Student: What surface does this 92-residue minibinder cover on its target, a DUF488 family protein from Alcaligenaceae?

Target: MPYTITLSRIYDAVHEPAGKAARVLTDRLWPRGLSKDELGDIQWLHEASPTSELRKSFHKDDISPEQFQRRYQEQLKHDPDSLLSLMKLARKGELQLLTATHDPQTSYLTVLKQTVIQALLEEDRIHDGNEPSSPVCYAHLMKDEKK

Starting binder: MKKKLTPEEKERREEGRKIRRAKFAVLRPLLRAAYKAYKENPTKETINAVMGVLNMMIRVDATADEDDDEELYTDEELEIMYEVFNDYGKYQ

The two are predicted to dock like this:
Amino acid sequence: MPYTITLSRIYDAVHEPAGKAARVLTDRLWPRGLSKDELGDIQWLHEASPTSELRKSFHKDDISPEQFQRRYQEQLKHDPDSLLSLMKLARKGELQLLTATHDPQTSYLTVLKQTVIQALLEEDRIHDGNEPSSPVCYAHLMKDEKK
Amino acid sequence: MKKKLTPEEKERREEGRKIRRAKFAVLRPLLRAAYKAYKENPTKETINAVMGVLNMMIRVDATADEDDDEELYTDEELEIMYEVFNDYGKYQ
């Protein structure tokens, strides 16, 4: 696996010294009790979070985990700017995804990580198939071009 | 076994929510005014004014129990917070 993406709690990460990993908080809501200064070099990319509607539906048990995963992946692919930003960071080095939830490993971050890795591997597969390597290749696929 | 709040815990939480919403009702127009001033004249002073109100809102929100699922911020306020936090370092 050429990509290293880890999942952590924001409340743990703010107590760790800054390293080489790109650190990104993707929650929609600001983490309760933290100031801007406490985030340090942590980027906030709230566009990557599940929508409020999707999050509420899952927490109310109106949709299954499988339905949540499918809908969230569709969200990320339909508005790909956040997905492309995370892919760029993951190509540069280690990417640490952060959330305020108590257990990142059972949070929506698991689906986000999977989606980023899948998109990177698909982009790499196209590249190995003799297409030029560039962010444009992924954007081209998202436009549904016939060729 | 479902987790339940006792009647006393439920009442304390509801009272806290009322207080927090009342404080946000005071802070909300201050945030709008500071944000408008920042957008009209982006300077260290105007972004610091927005940050000051946002920090007060953060401190108010922090009085909630960790597991309280109250969504105190509006979508508009979250977008202001996101923009200002991302721009803040440029002025310092």

Tutor: It covers the target loop from R28 to S35, along with neighbours such as R9, K36, W44 and H46, a patch mixing positive charges with aromatic rings. Every structure and outcome here is a computed prediction, not a laboratory measurement. Each round changes the working design, meaning the best binder so far.

Student: Round 1 makes E66Q and F85L. Binder E66 forms a salt bridge with target R9, and F85 rests against target W30, K36 and W44. Does the pair weaken or strengthen predicted binding?

Tutor: It weakens it, so both are dropped. L85 keeps the same partners, but Q66 only grazes the target, and binder E79 loses its hydrogen bond to target H46. The missing charge or the smaller hydrophobic side chain could be responsible.

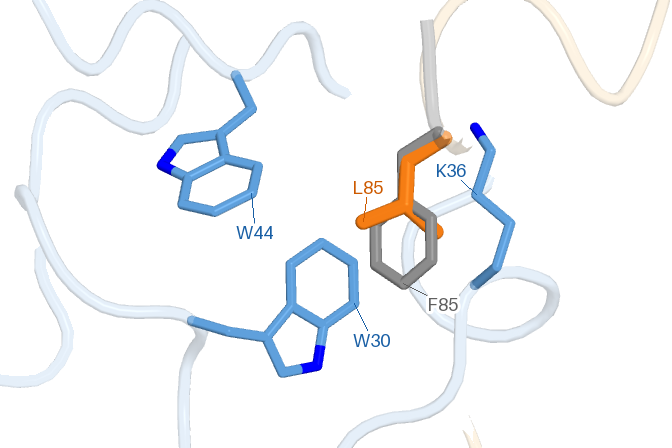
F85L beside target W30, K36 and W44, with the old side chain gray, the new one orange and target residues blue. Dashes in these pictures mark polar contacts in a single prediction; some don't hold up in repeat predictions, and the text doesn't count them.

Student: Round 2 tries A64K and E66D, where alanine touches target R32 and glutamate pairs with target R9. Is predicted binding left intact?

Tutor: No, it is badly impaired, and the binder has no reliable placement. Lysine may repel the arginine, and aspartate may be too short for the bridge.

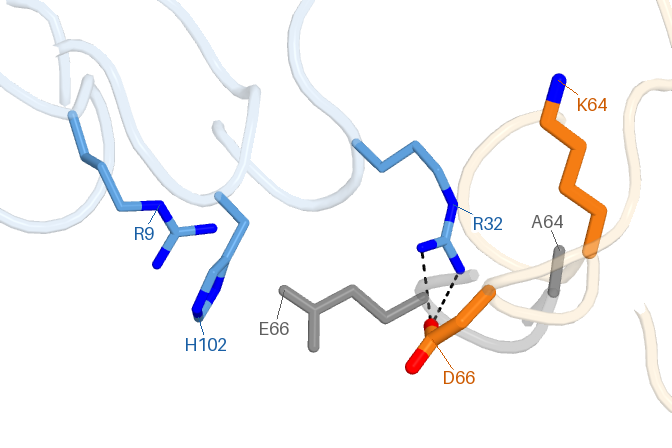
E66D and A64K near target R9, R32 and H102.

Student: Round 3 brings D61E, D68P and E79I. Both aspartates hold target R32, D61 with a salt bridge, while E79 bonds to target H46. Which direction does predicted binding move?

Tutor: Sharply downward, with no dependable arrangement to inspect. A longer acid and a rigid proline might distort the site that receives target R32.

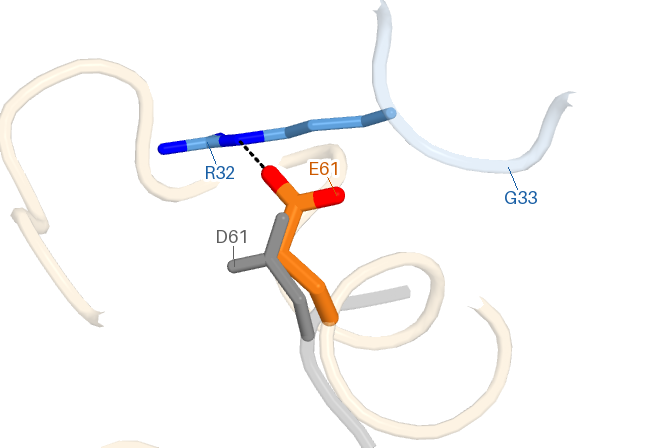
D61E beside target R32 and G33.

Student: Round 4 is M81G and Y88T. Binder M81 lies against target W30 and W44; Y88 has no stable partner. Claim: variant and working design are predicted to bind about equally. True or false?

Tutor: False; the variant is predicted to bind far worse. G81 makes no lasting contact, and T88 just brushes target K36. Uncovering the two tryptophans is a likely cost, and glycine may also loosen the binder's third helix.

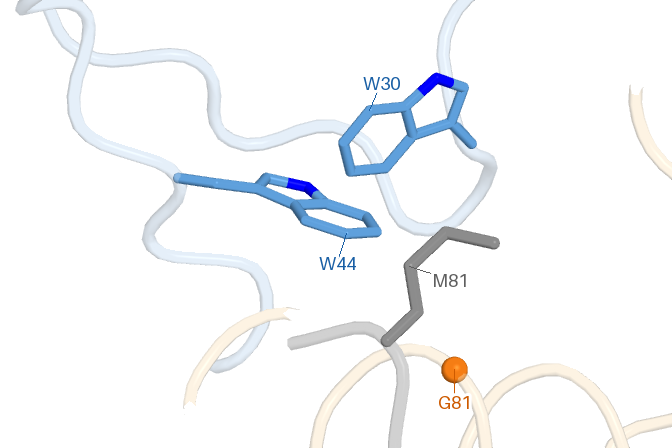
M81G beside target W30 and W44.

Student: Round 5 combines R17N, off the interface in the first helix, with E71V in the loop. E71 touches target L29 and bridges to target R55 and K56. Is this variant a poorer binder in the predictions?

Tutor: No, a better one, and it becomes the working design. V71 gives up both bridges but stays against target L29. A nonpolar neighbour may suit that leucine better, though R17N could contribute.

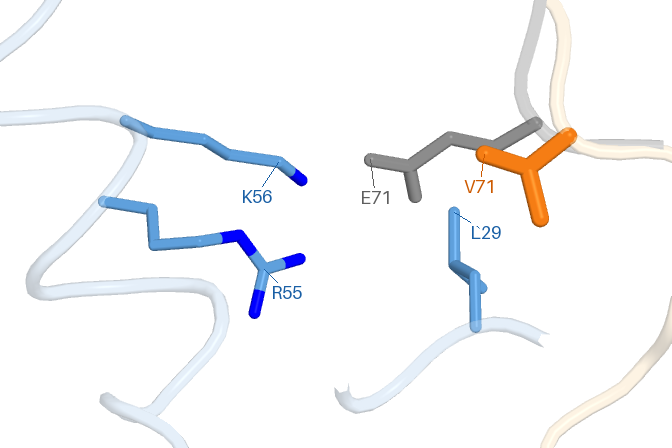
E71V near target L29, R55 and K56.

Student: Round 6 makes N55D, I58Y and E66F. N55 has no regular contact, I58 meets target W30, and E66 pairs with target R9. Do these weaken or strengthen modelled binding?

Tutor: They weaken it greatly, leaving the binder's position uncertain. Tyrosine may crowd the target loop, and phenylalanine cannot form a salt bridge.

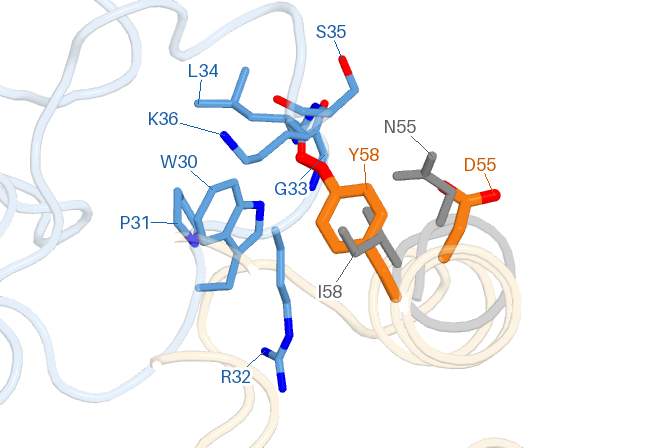
I58Y and N55D along target residues W30 through K36.

Student: Round 7 tries D61S, L78F and F85Y. The old residues contact target R32, L29 and the W30, K36 and W44 cluster, respectively. Does predicted binding stay intact?

Tutor: No, it suffers severely, and no convincing complex emerges. Serine removes a charge partner for target R32, and the larger side chains may not fit.

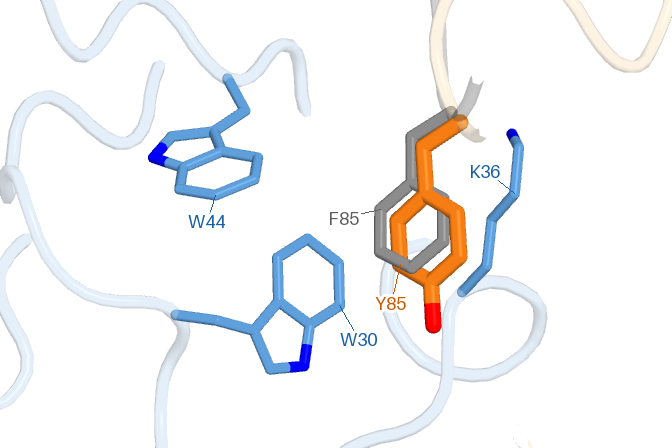
F85Y beside target W30, K36 and W44.

Student: Round 8 brings L54F, A62G and D65P. L54 has no steady partner, A62 skims target R32 and G33, and D65 makes a backbone hydrogen bond to that arginine. Which way does predicted binding move?

Tutor: Upward, so all three are kept. F54 and G62 add no contacts, and P65 loses the bond. Elsewhere, binder I58 reaches target L34, Y88 meets target K36, and Y82 bonds to the backbone of target R28, although D75 lets go of that arginine and Y82 leaves target E47. The binder may be settling differently around the loop.

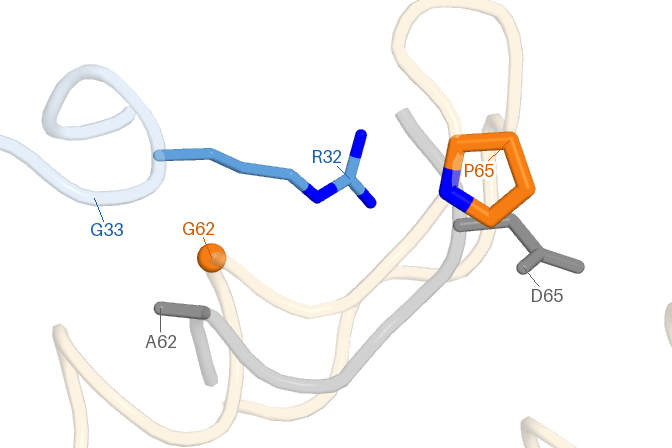
A62G and D65P near target R32 and G33.

Student: Round 9 is E66D and Y82E. E66 now touches target H102 as well as R9, and Y82 lies against target W44 and H46 while bonding to target R28. True or false: predicted binding stays about equal?

Tutor: False; it is far worse. E82 hydrogen-bonds to target H46 but loses target R28, and D66 loses the bridge to target R9. Charge alone seems insufficient at binder position 66, and the missing ring may matter too.

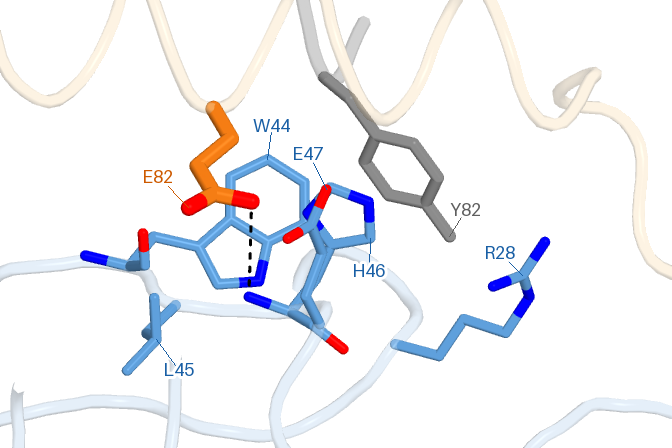
Y82E among target R28, W44, L45, H46 and E47.

Student: Round 10 makes M81R and Y88L, at residues touching the target's tryptophan pair and its K36, respectively. Is the variant expected to be a poorer binder?

Tutor: Yes, much poorer, with no trustworthy placement. One plausible cause is putting a positive charge into a hydrophobic contact on an already positive surface.

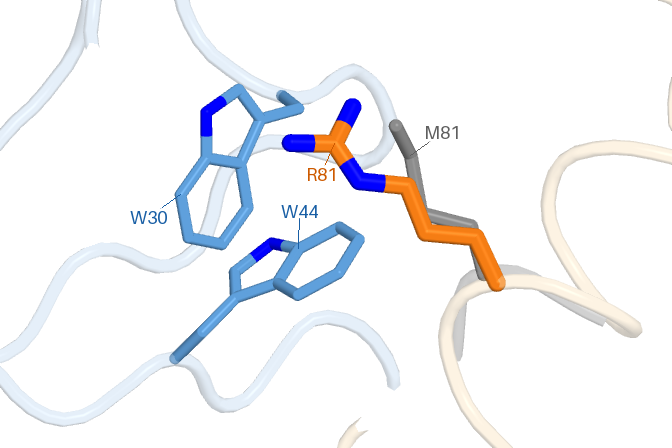
M81R beside target W30 and W44.

Student: Round 11 tries K23I, F54L and D68N. Only D68 has a consistent contact, a backbone hydrogen bond to target R32. Does predicted binding weaken or strengthen?

Tutor: It weakens. N68 keeps the bond, but binder I58 slips off target G33 and L34. Since the L34 contact arrived alongside binder F54, that phenylalanine may support the second helix indirectly.

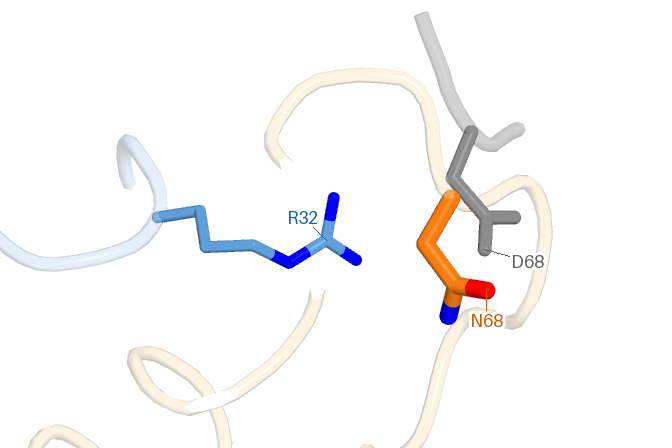
D68N beside target R32.

Student: Round 12 brings M56E, V71P and N86G. V71 touches target L29, and the others have no firm contact. Do they leave modelled binding intact?

Tutor: No, they impair it. P71 loses target L29, and binder Y82 loses its bond to target R28. That fits a useful role for valine, without isolating it.

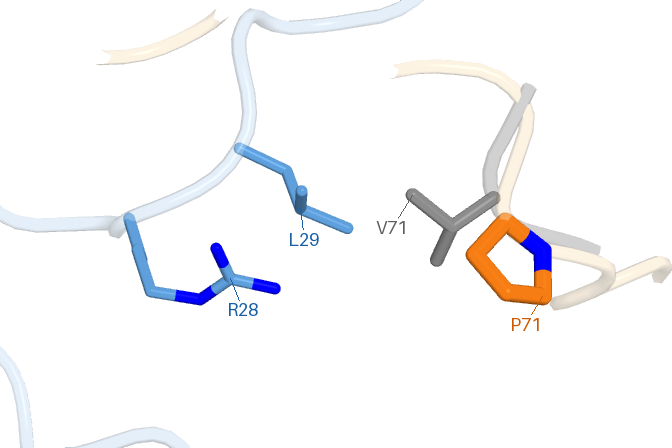
V71P near target R28 and L29.

Student: Round 13 is E66H and Y82W, replacing the partner of target R9 and the ring against target W44 and H46. Where does predicted binding go?

Tutor: Steeply downward. W82 keeps the tyrosine's partners, while H66 sits against target Y11 and binder I58 leaves target L34. The lost R9 bridge is a natural suspect, though tryptophan's bulk may also hurt.

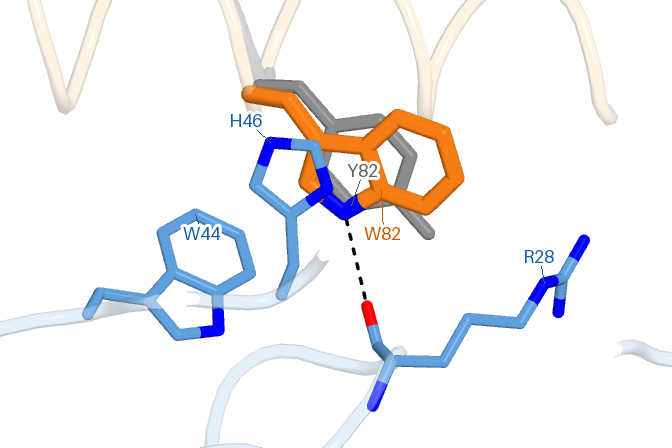
Y82W beside target R28, W44 and H46.

Student: Round 14 makes D75E and G89D in the third helix, where neither residue currently holds the target. Claim: predicted binding is about the same. True or false?

Tutor: False; it is better, and both join the working design. E75 forms a salt bridge with target R28, and D89 with target K36. Both complement the positive surface, and glutamate's extra length probably eases the reach.

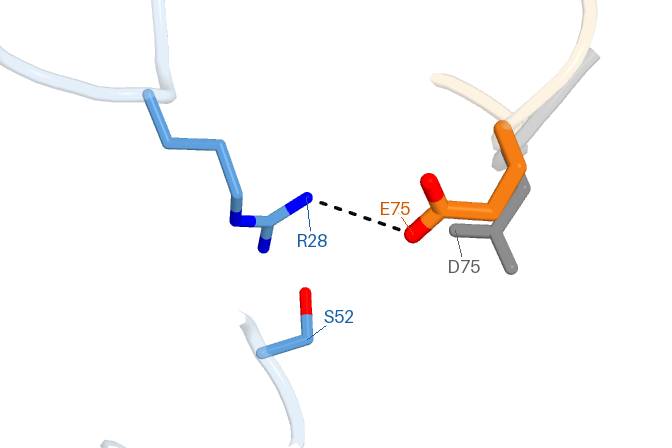
D75E near target R28 and S52.

Student: Round 15 tries E70D, M81F and Y82N. E70 has a backbone bond to target R32, M81 spans target W30 and W44, and Y82 contacts target R28, W44 and H46. Is this a poorer predicted binder?

Tutor: Yes, by a wide margin. D70 keeps its bond, but F81 loses target W30 and N82 loses target R28. A rigid ring may fit the tryptophans less well than flexible methionine.

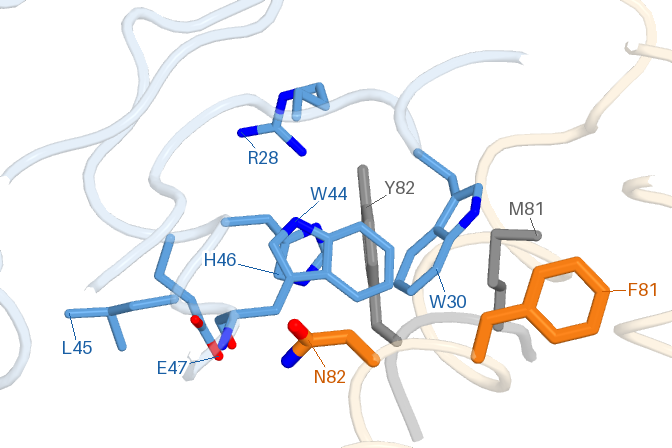
Y82N and M81F with target residues including R28, W30, W44 and H46.

Student: Round 16 brings E66Y, M81I and Y82T, replacing the bridge to target R9 and those same two neighbours of target W44. Do they weaken or strengthen computed binding?

Tutor: They weaken it drastically, and the complex is too uncertain to read. Besides the lost charge, side chains that branch near the backbone may suit this helix poorly.

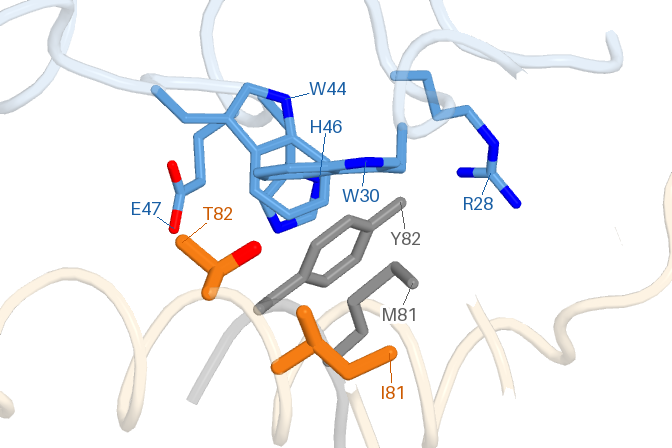
Y82T and M81I near target R28, W30, W44, H46 and E47.

Student: Round 17 is I47F, P65E and N86G. I47 has no lasting contact, P65 grazes target R32, and N86 brushes target W44 and H46. Is predicted binding left intact?

Tutor: Yes, and it improves, so these carry forward. E65 regains a backbone bond to target R32, perhaps because removing proline frees the loop. Binder I58 gains a backbone bond with target G33 and Y88 bonds to target D37, while D89 loses its bridge. F47 and G86 make no steady contacts that would explain their part.

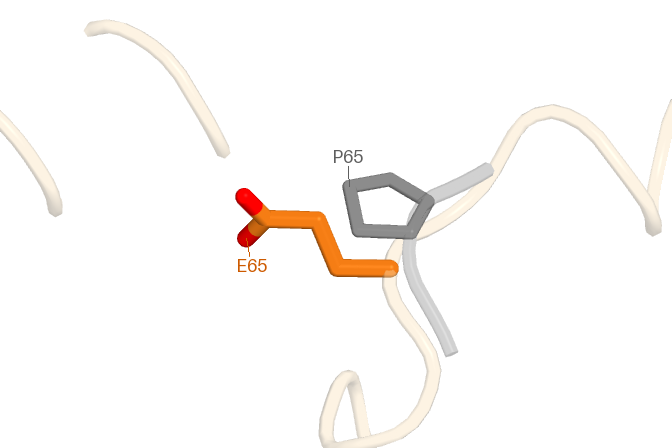
P65E, with no target residue close enough to be drawn.

Student: Round 18 makes M81F and Y82H. Methionine still covers both target tryptophans, and tyrosine meets target R28, W44 and H46. Which direction does predicted binding take?

Tutor: Far downward. H82 preserves those contacts, but F81 disengages, and binder M51 and I58 lose contacts too. Suspicion again falls on replacing methionine, though histidine is not cleared.

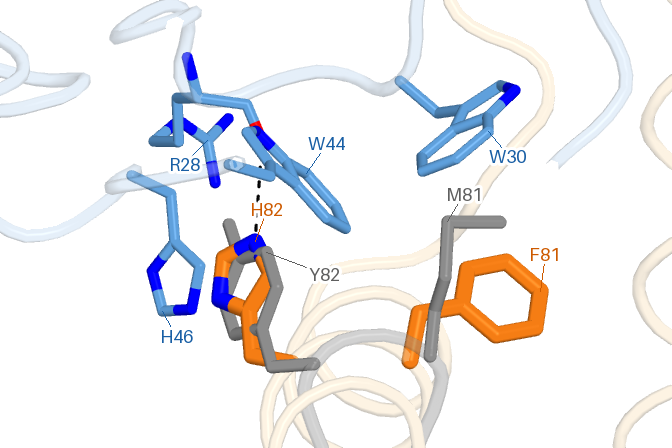
Y82H and M81F beside target R28, W30, W44 and H46.

Student: Round 19 tries I58R and E70K. I58 lies along target W30, G33 and L34, and E70 has its backbone bond to target R32. True or false: predicted binding is about equal?

Tutor: False; it is much worse. R58 touches target W30 and S35 and bonds to the backbone of target L34, but loses target G33. K70 keeps its bond. Both changes add positive charge, which this surface probably repels.

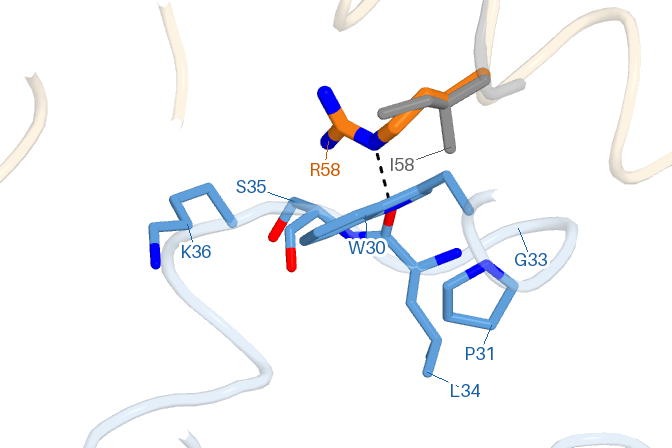
I58R among target W30, P31, G33, L34, S35 and K36.

Student: Which design comes out best?

Tutor: The one from round 17, predicted to bind far better than the start, with a confidently modelled interface. Relative to the start, it carries R17N, I47F, L54F, A62G, D65E, E71V, D75E, N86G and G89D.

Its sequence is: MKKKLTPEEKERREEGNKIRRAKFAVLRPLLRAAYKAYKENPTKETFNAVMGVFNMMIRVDGTAEEDDDEVLYTEEELEIMYEVFGDYDKYQ

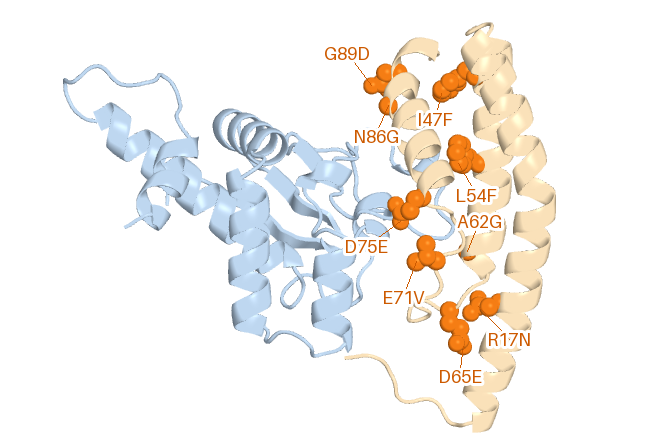
The whole final complex, with the target pale blue, the binder pale orange and side chains that differ from the start as orange spheres.

Student: So what does this target want from a binder?

Tutor: The changes came in groups, so individual preferences are inferences. The predictions favor close hydrophobic cover of target W30 and W44 by binder I58, M81, Y82 and F85, with nonpolar V71 and L78 against target L29. Binder M51 and Y88 extend that cover to target K36.

Around this core, they favor acids of suitable reach: binder D61 for target R32, E66 for target R9 and E75 for target R28. Binder loop positions 65, 68 and 70 also hold target R32 through backbone bonds, so loop shape probably matters there.

They argue against adding positive charge at the interface or resizing the core side chains. Above all, they favor keeping binder E66, M81 and Y82, since every variant replacing any of them is predicted to bind less well.